# Antibody Fv edits against a bacterial STAS domain-containing protein

Target, a bacterial STAS domain-containing protein: MSHIERKDGVVTMKPGVDIVASQCVGLKKEFLEIINSGEKKISIDLSETEMIDSSGIGLLISIRNSLANNGGGEIELIHLSDDLRQLFKVMRLDNHFTIR

Starting Fv, numbered sequentially along each chain: VH: EVQLQESGPSLVKPSQTLSLTCSVTGDSATFVEWNWIRKFPGNKLEYMGYINDKDHIAYNPSLESRISITRDTSKNQYYLQLNSVTTEDTATYFCARFDMATVELYWGQGTTLTVSS VL: QAVVTQESALTTSPGETVTLTCRSSTGPITTHSVVNWVQEKPDHLFTGLIGGTLKRLPGVPARFSGSLIGDKAALTITGAQTEDEAIYFCALRTPKTYVFGGGTKLTVL

This is the structural model for those sequences.
Amino acid sequence: MSHIERKDGVVTMKPGVDIVASQCVGLKKEFLEIINSGEKKISIDLSETEMIDSSGIGLLISIRNSLANNGGGEIELIHLSDDLRQLFKVMRLDNHFTIR
Amino acid sequence: EVQLQESGPSLVKPSQTLSLTCSVTGDSATFVEWNWIRKFPGNKLEYMGYINDKDHIAYNPSLESRISITRDTSKNQYYLQLNSVTTEDTATYFCARFDMATVELYWGQGTTLTVSS
Amino acid sequence: QAVVTQESALTTSPGETVTLTCRSSTGPITTHSVVNWVQEKPDHLFTGLIGGTLKRLPGVPARFSGSLIGDKAALTITGAQTEDEAIYFCALRTPKTYVFGGGTKLTVL
């Protein structure tokens, strides 16, 4: 399921599920706990995420805004599938997130 | 609620530069794109380009040599400049706001510009 | 360059269900494509209906829905009304632009 790793001042969170409407309430809670604990750098590991719907995009944007409001930097996204990389290019979210 | 109002001249002569302003009222959030779109006589729509809240810009390749999109965040205004116009640039010009979080494309009222001698 | 194709005109009657389609020349429209549907009424009144291919936008009547049918995006009006007579455009989002279809003129008789 979800997994959190802390290393070198970065919190890496792996949702372990698709980021779709049914998952957004739980995922939002987990990310807000990370942000409210004072973490400033978040990396999201999408290696077990195949689908992100419009609610999921809204969640990622909300988390980015919450991090910025708490003095954090940009969010890094890692291990995207080719389909998700193309989705992020089409949405132009690669202008707002660091995609590795 | 965000509102968009296009303004500028209704007539421009060939070879001149077309300049239009989009004035925005209401809250302006991050993850937003300010787009310019035009509708030709005969109901053809053409996307012209965008500027976003981080000043990233991209243009339709067909216009890239003539177009400039800029903004003034202190006035909450977005500008379209199109150089070396011809009668084929006669159209109704729209600014449009895309909100990435809601996936909503919100259109202005449009302003008609004629290129004629 | 991509070409987005729509029916040029469709006719329906009040209470009928009508489906408009949107096809891309560059390949199938999929769950990770981003299509917007917009309605144009007289005097350049553009109203967004569907965003992200599937999402009905706030304030849009429930009779409008977005879907995928095979390799096409679709806009369905379930129980068409006379005020739905309009031109409907689909817009395919790309990394740098949007590609608009030619628009479908819907007549409701």

All structures and binding outcomes here are computed predictions, and none comes from an assay.

## VH p.Thr30Asp, VL p.Thr31Leu and VL p.Thr97Ser

In the starting reference, VH Thr30 (CDR-H1) hydrogen-bonds to target Asn65, VL Thr31 (CDR-L1) grazes target Met51, and VL Thr97 (CDR-L3) makes a backbone hydrogen bond to target Arg92. Introducing Asp, Leu and Ser, respectively, leaves predicted affinity about unchanged, and the reference stands.

VH Asp30 trades its hydrogen bond for a salt bridge with target Arg64, VL Leu31 packs against target Met51, and VL Ser97 keeps the backbone bond. Gains and losses may cancel.

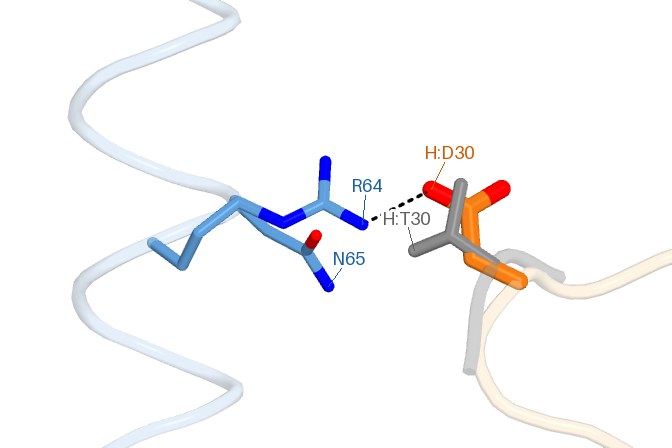
VH p.Thr30Asp near target Arg64 and Asn65, with the old side chain gray, the new one orange and target residues blue. In every panel, a dashed line is a polar contact in that particular model; the description keeps to bonds found in a majority of the models.

## VH p.Thr30Asn, VH p.Met100Leu and VH p.Val103Phe

VH Thr30 bonds to target Asn65. In CDR-H3, VH Met100 lies against target Arg92, Leu93 and His96, while VH Val103 skims target Ser54. Asn, Leu and Phe at these positions are a probable improvement in modelled binding, and this design becomes the reference.

VH Asn30 retains the bond, VH Leu100 makes only light contacts, and VH Phe103 covers target Ser54, Ile57 and Met91. Burial of this largely nonpolar patch may outweigh the lost salt bridge between VH Lys54 and target Glu74, although no edit is isolated.

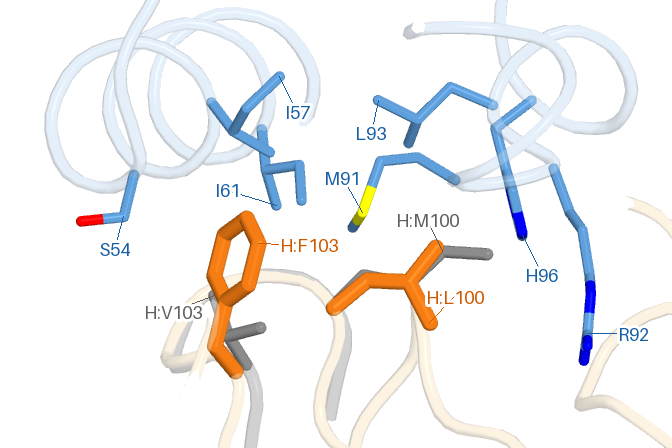
VH p.Met100Leu and p.Val103Phe with target Ser54, Ile57, Ile61, Met91, Arg92, Leu93 and His96.

## VH p.His56Phe, VH p.Phe98Leu and VL p.Arg93Lys

VH His56 (CDR-H2) hydrogen-bonds to target Asn95, and VH Phe98 (CDR-H3) brushes target Met91. VL Arg93 (CDR-L3) lies along target Val90, Met91 and the like-charged Arg92, bonding to the backbone of the first two. For predicted binding, the change to Phe, Leu and Lys is strongly detrimental and is discarded.

VH Phe56 packs without bonding, and VH Leu98 has no stable contact. VL Lys93 keeps the packing and charge but loses the backbone bonds, suggesting that guanidinium geometry matters.

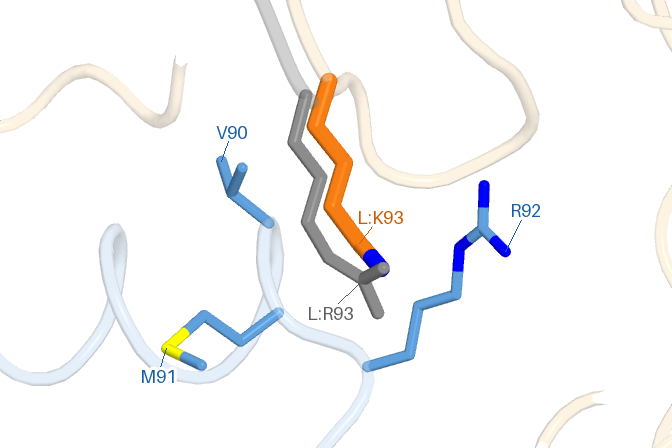
VL p.Arg93Lys beside target Val90, Met91 and Arg92.

## VH p.Asn30Ser, VH p.Lys54Ser and VL p.Arg93Ile

VH Asn30 bonds to target Asn65, VH Lys54 (CDR-H2) rests on target His96 near Arg64, and VL Arg93 grips the target backbone. Introducing the two serines and isoleucine sharply decreases predicted affinity, so the reference stays.

Neither serine holds a contact, VL Ile93 reaches only target Val90, and VL Thr94 and Thr97 lose their backbone bonds to target Arg92. Relieving like-charge repulsion apparently cannot repay these losses.

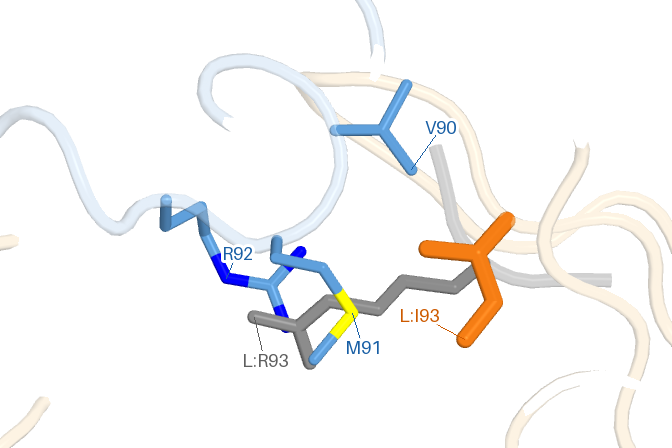
VL p.Arg93Ile beside target Val90, Met91 and Arg92.

## VL p.His32Phe

VL His32 (CDR-L1) sits against target Asp83 and Leu87. Phenylalanine here is a probable improvement in computed binding and is carried forward.

VL Phe32 keeps these partners and adds target Met51. A larger, nonpolar ring likely suits the methionine and leucine better than imidazole does.

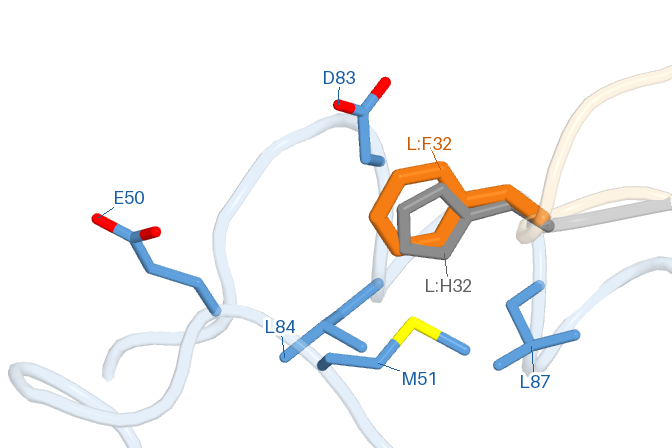
VL p.His32Phe with target Glu50, Met51, Asp83, Leu84 and Leu87.

## VH p.Leu100Ile

VH Leu100 loosely contacts target Ile57, Ile61, Met91, Leu93 and His96. For predicted binding, isoleucine is neutral, and leucine stays.

VH Ile100 settles against target Ile61 and Met91. This hydrophobic site seems to accept either isomer.

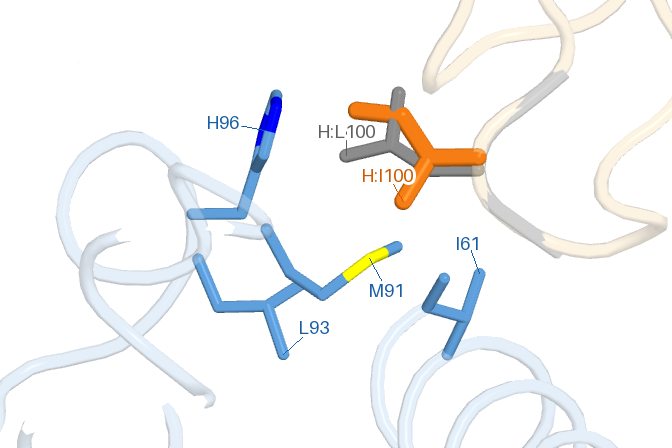
VH p.Leu100Ile with target Ile61, Met91, Leu93 and His96.

## VH p.Asn30Thr and VL p.Phe32His

VH Asn30 bonds to target Asn65, while VL Phe32 spans target Met51, Asp83 and Leu87. Reintroducing the starting Thr and His decreases predicted affinity, and the reference is kept.

VH Thr30 now only grazes target Asn65, and VL His32 gives up target Met51. The result agrees with the earlier benefit of VL Phe32, though both reversions may contribute.

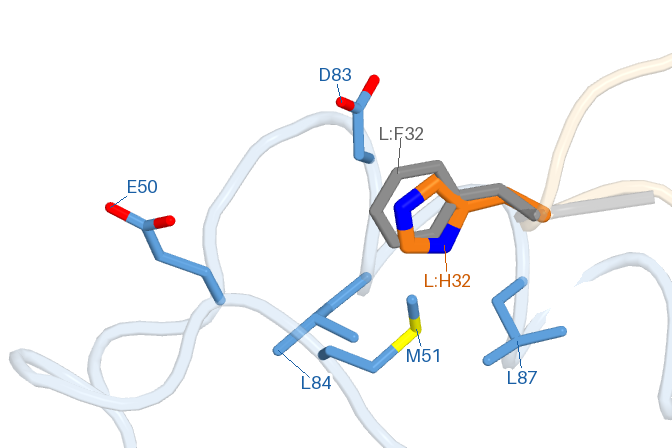
VL p.Phe32His with target Glu50, Met51, Asp83, Leu84 and Leu87.

## VL p.Thr94Gly and VL p.Tyr98Asp

In CDR-L3, VL Thr94 makes a backbone hydrogen bond to target Arg92, which VL Tyr98 scarcely reaches. Gly and Asp here are a probable improvement in modelled binding, giving a new reference.

VL Gly94 preserves the bond, and VL Asp98 forms a salt bridge with target Arg92. Elsewhere, VH Leu100 packs more closely on target Met91, while VL Thr97 loses its backbone bond. Charge pairing is a plausible explanation, but the edits are not separated.

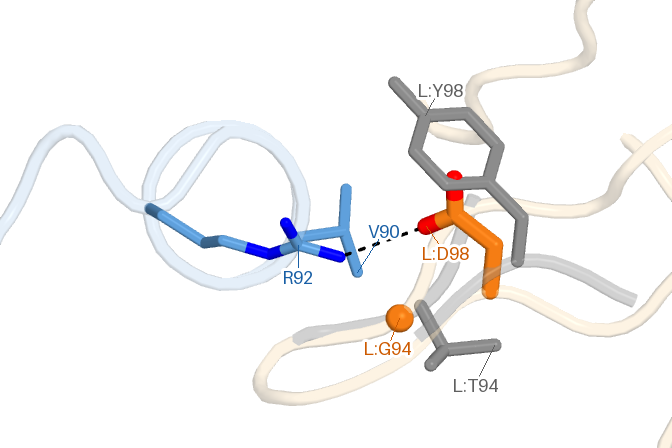
VL p.Thr94Gly and p.Tyr98Asp near target Val90 and Arg92.

## VH p.Asn52Gln

VH Asn52 (CDR-H2) lies at the edge of contact with target Asn95 and His96. For predicted binding, glutamine is neutral and is not adopted.

The longer amide hydrogen-bonds to both residues, but VH Asn30 loses target Asn65 and VH Lys54 leaves target His96. The new bonds seem to be offset nearby.

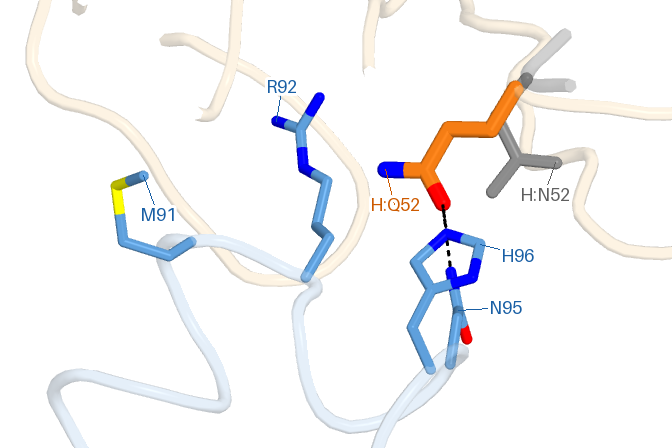
VH p.Asn52Gln with target Met91, Arg92, Asn95 and His96.

## VH p.Asp53Trp, VL p.Val34Ile and VL p.Pro95Leu

VH Asp53 (CDR-H2) skims target His96, and VL Val34 (CDR-L1) contacts target Met91. VL Pro95 (CDR-L3) rests on target Lys89 and Val90, with a backbone bond to Arg92. Introducing Trp, Ile and Leu greatly decreases predicted affinity, and all are dropped.

VH Trp53 packs against target His96 and VL Ile34 adds target Leu87, but VL Leu95 loses the backbone bond. VH bonds to target Asn65 from Asn30 and to target Asn95 from His56 also disappear. Proline may shape the loop, or the added bulk may shift the Fv.

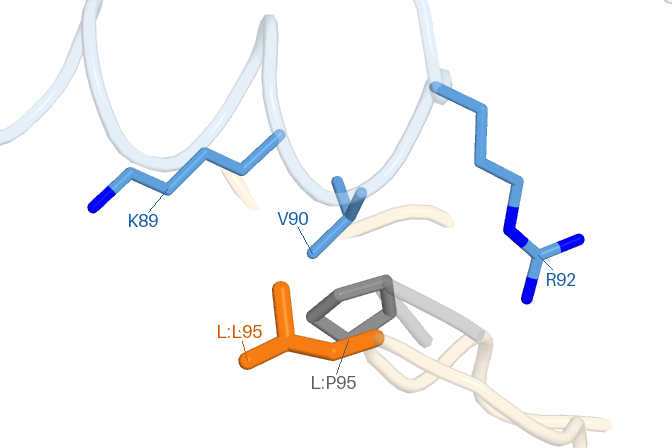
VL p.Pro95Leu beside target Lys89, Val90 and Arg92.

## VH p.Phe31Asn and VH p.Tyr50Glu

VH Phe31 (CDR-H1) nestles among target Ile61, Arg64, His96 and Phe97. VH Tyr50 (CDR-H2) lies on target Arg92 and bonds to Asn95. Asn and Glu here are a probable large impairment in computed binding, so the reference stands.

VH Asn31 retains only target Ile61. VH Glu50 gains a salt bridge to target Arg92 as VH Glu33 loses its own. Aromatic packing is thus apparently surrendered for no net gain in charge pairing.

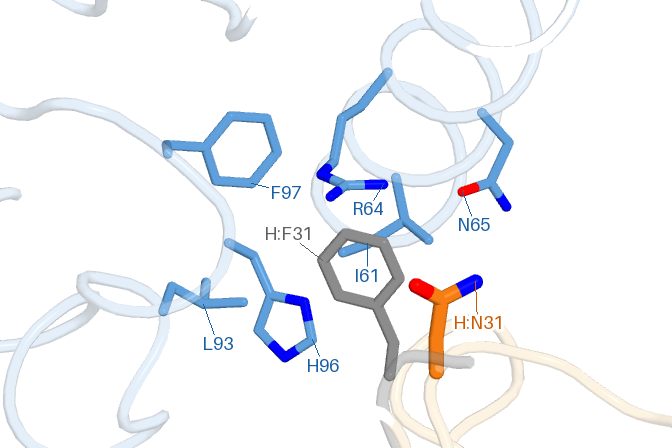
VH p.Phe31Asn with target Ile61, Arg64, Asn65, Leu93, His96 and Phe97.

## VH p.Leu100Gly and VL p.Asp98Val

VH Leu100 now packs against target Met91 and Leu93, and VL Asp98 pairs with target Arg92. For predicted binding, the change to Gly and Val is strongly detrimental and is rejected.

Both new residues make only marginal contact. VH Phe31 shifts toward the target residues that leucine covered, leaving target Arg64. The missing hydrophobic side chain and salt bridge may each contribute.

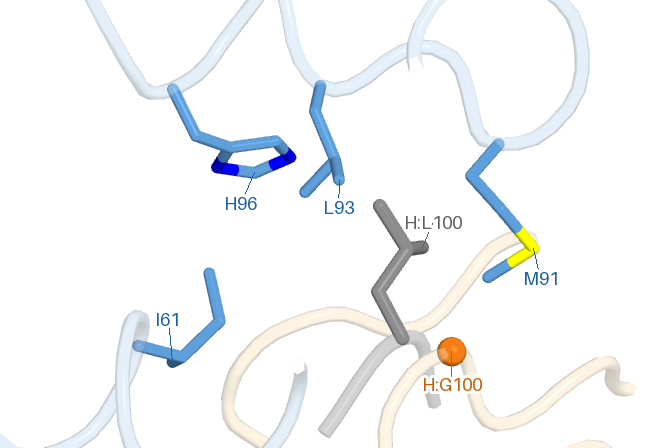
VH p.Leu100Gly with target Ile61, Met91, Leu93 and His96.

## VL p.Lys55Arg

VL Lys55 (CDR-L2) grazes target Ser54. Introducing arginine leaves predicted affinity essentially unchanged, and lysine is retained.

VL Arg55 only brushes target Ser54 and Ser55, so the position is probably too peripheral for this swap to matter.

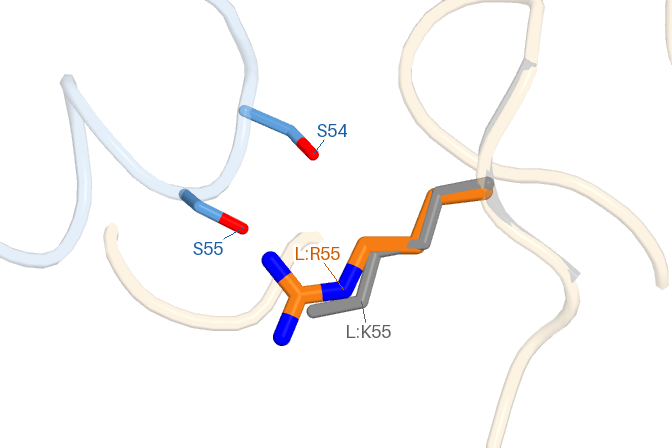
VL p.Lys55Arg near target Ser54 and Ser55.

## VH p.Tyr50Gly, VH p.Phe103Leu and VL p.Arg93Thr

VH Tyr50 engages target Arg92 and Asn95, VH Phe103 covers target Ser54, Ile57 and Met91, and VL Arg93 bonds to the target backbone. Gly, Leu and Thr are a probable large impairment in modelled binding and are not kept.

VH Gly50 has no stable contact, and the other two residues make faint ones. The smaller side chains presumably cannot span the interface.

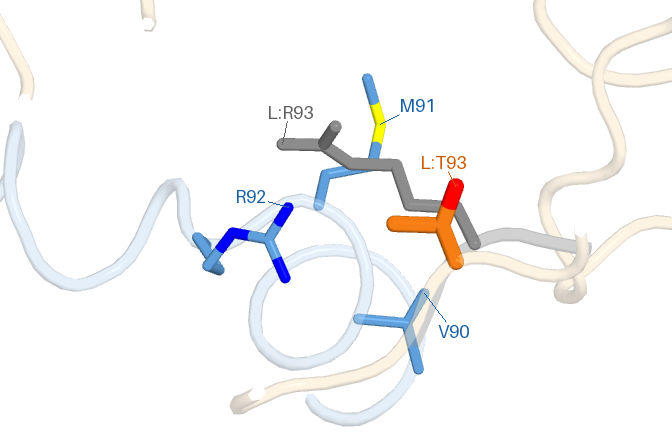
VL p.Arg93Thr beside target Val90, Met91 and Arg92.

## VH p.Tyr50Arg, VH p.Phe98Tyr and VL p.Arg93Trp

VH Tyr50 and VL Arg93 both lie against target Arg92, while VH Phe98 brushes target Met91. For predicted binding, the change to Arg at VH 50, Tyr at VH 98 and Trp at VL 93 is strongly detrimental, and the reference stays.

The complex cannot be modelled reliably, so contacts offer no explanation. Charge repulsion and crowding are only conjectures.

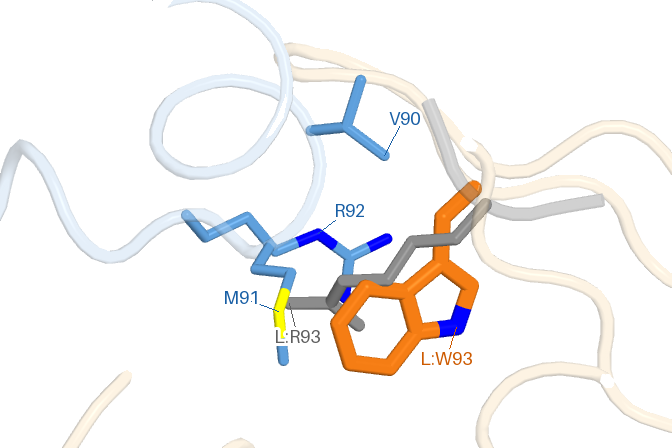
VL p.Arg93Trp with target Val90, Met91 and Arg92.

## VH p.Leu100Val and VL p.Arg93Phe

VH Leu100 contacts target Met91 and Leu93, and VL Arg93 bonds to the backbone of target Val90 and Met91. Introducing Val and Phe greatly decreases predicted affinity, and neither is kept.

VH Val100 packs against target Ile61 instead. VL Phe93 covers target Val90 and Met91 but cannot donate side-chain hydrogen bonds, suggesting that packing alone is insufficient.

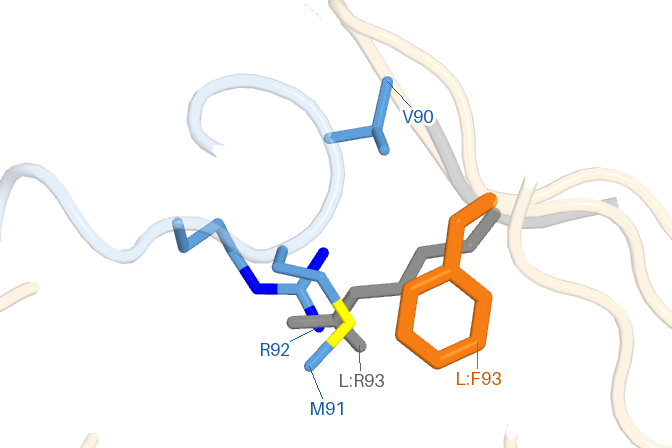
VL p.Arg93Phe beside target Val90, Met91 and Arg92.

## Final design and the target's preferences

The best design carries VH p.Thr30Asn, p.Met100Leu and p.Val103Phe with VL p.His32Phe, p.Thr94Gly and p.Tyr98Asp. It is predicted to bind far better than the starting Fv, with a confidently modelled interface.

Final Fv: VH: EVQLQESGPSLVKPSQTLSLTCSVTGDSANFVEWNWIRKFPGNKLEYMGYINDKDHIAYNPSLESRISITRDTSKNQYYLQLNSVTTEDTATYFCARFDLATFELYWGQGTTLTVSS VL: QAVVTQESALTTSPGETVTLTCRSSTGPITTFSVVNWVQEKPDHLFTGLIGGTLKRLPGVPARFSGSLIGDKAALTITGAQTEDEAIYFCALRGPKTDVFGGGTKLTVL

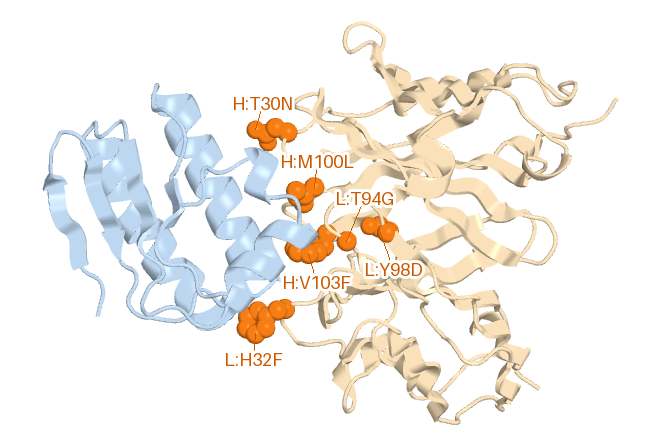
The final complex, with the target pale blue, the binder pale orange and side chains that differ from the start as orange spheres.

The predictions favor surrounding target Arg92 with carboxylates at VH 33 and VL 98, tyrosines at VH 47 and 50, and the backbone of VL Gly94 and Pro95. They also favor arginine at VL 93, bonded to the backbone of target Val90 and Met91. Every design replacing it fares far worse, although each carries other edits too.

On the target's hydrophobic surfaces, the predictions favor phenylalanine at VH 31 (facing Ile61 and Phe97), VH 103 (Ile57 and Met91) and VL 32 (Met51 and Leu87), with leucine or isoleucine at VH 100. Only the VL 32 gain is isolated. VH Asn30 and His56 supply polar partners for target Asn65 and Asn95.

The predictions argue against shrinking the aromatic residues, emptying VH 100, or giving up the CDR-L3 backbone contacts for extra packing. New polar bonds appear to offer little when they displace existing ones.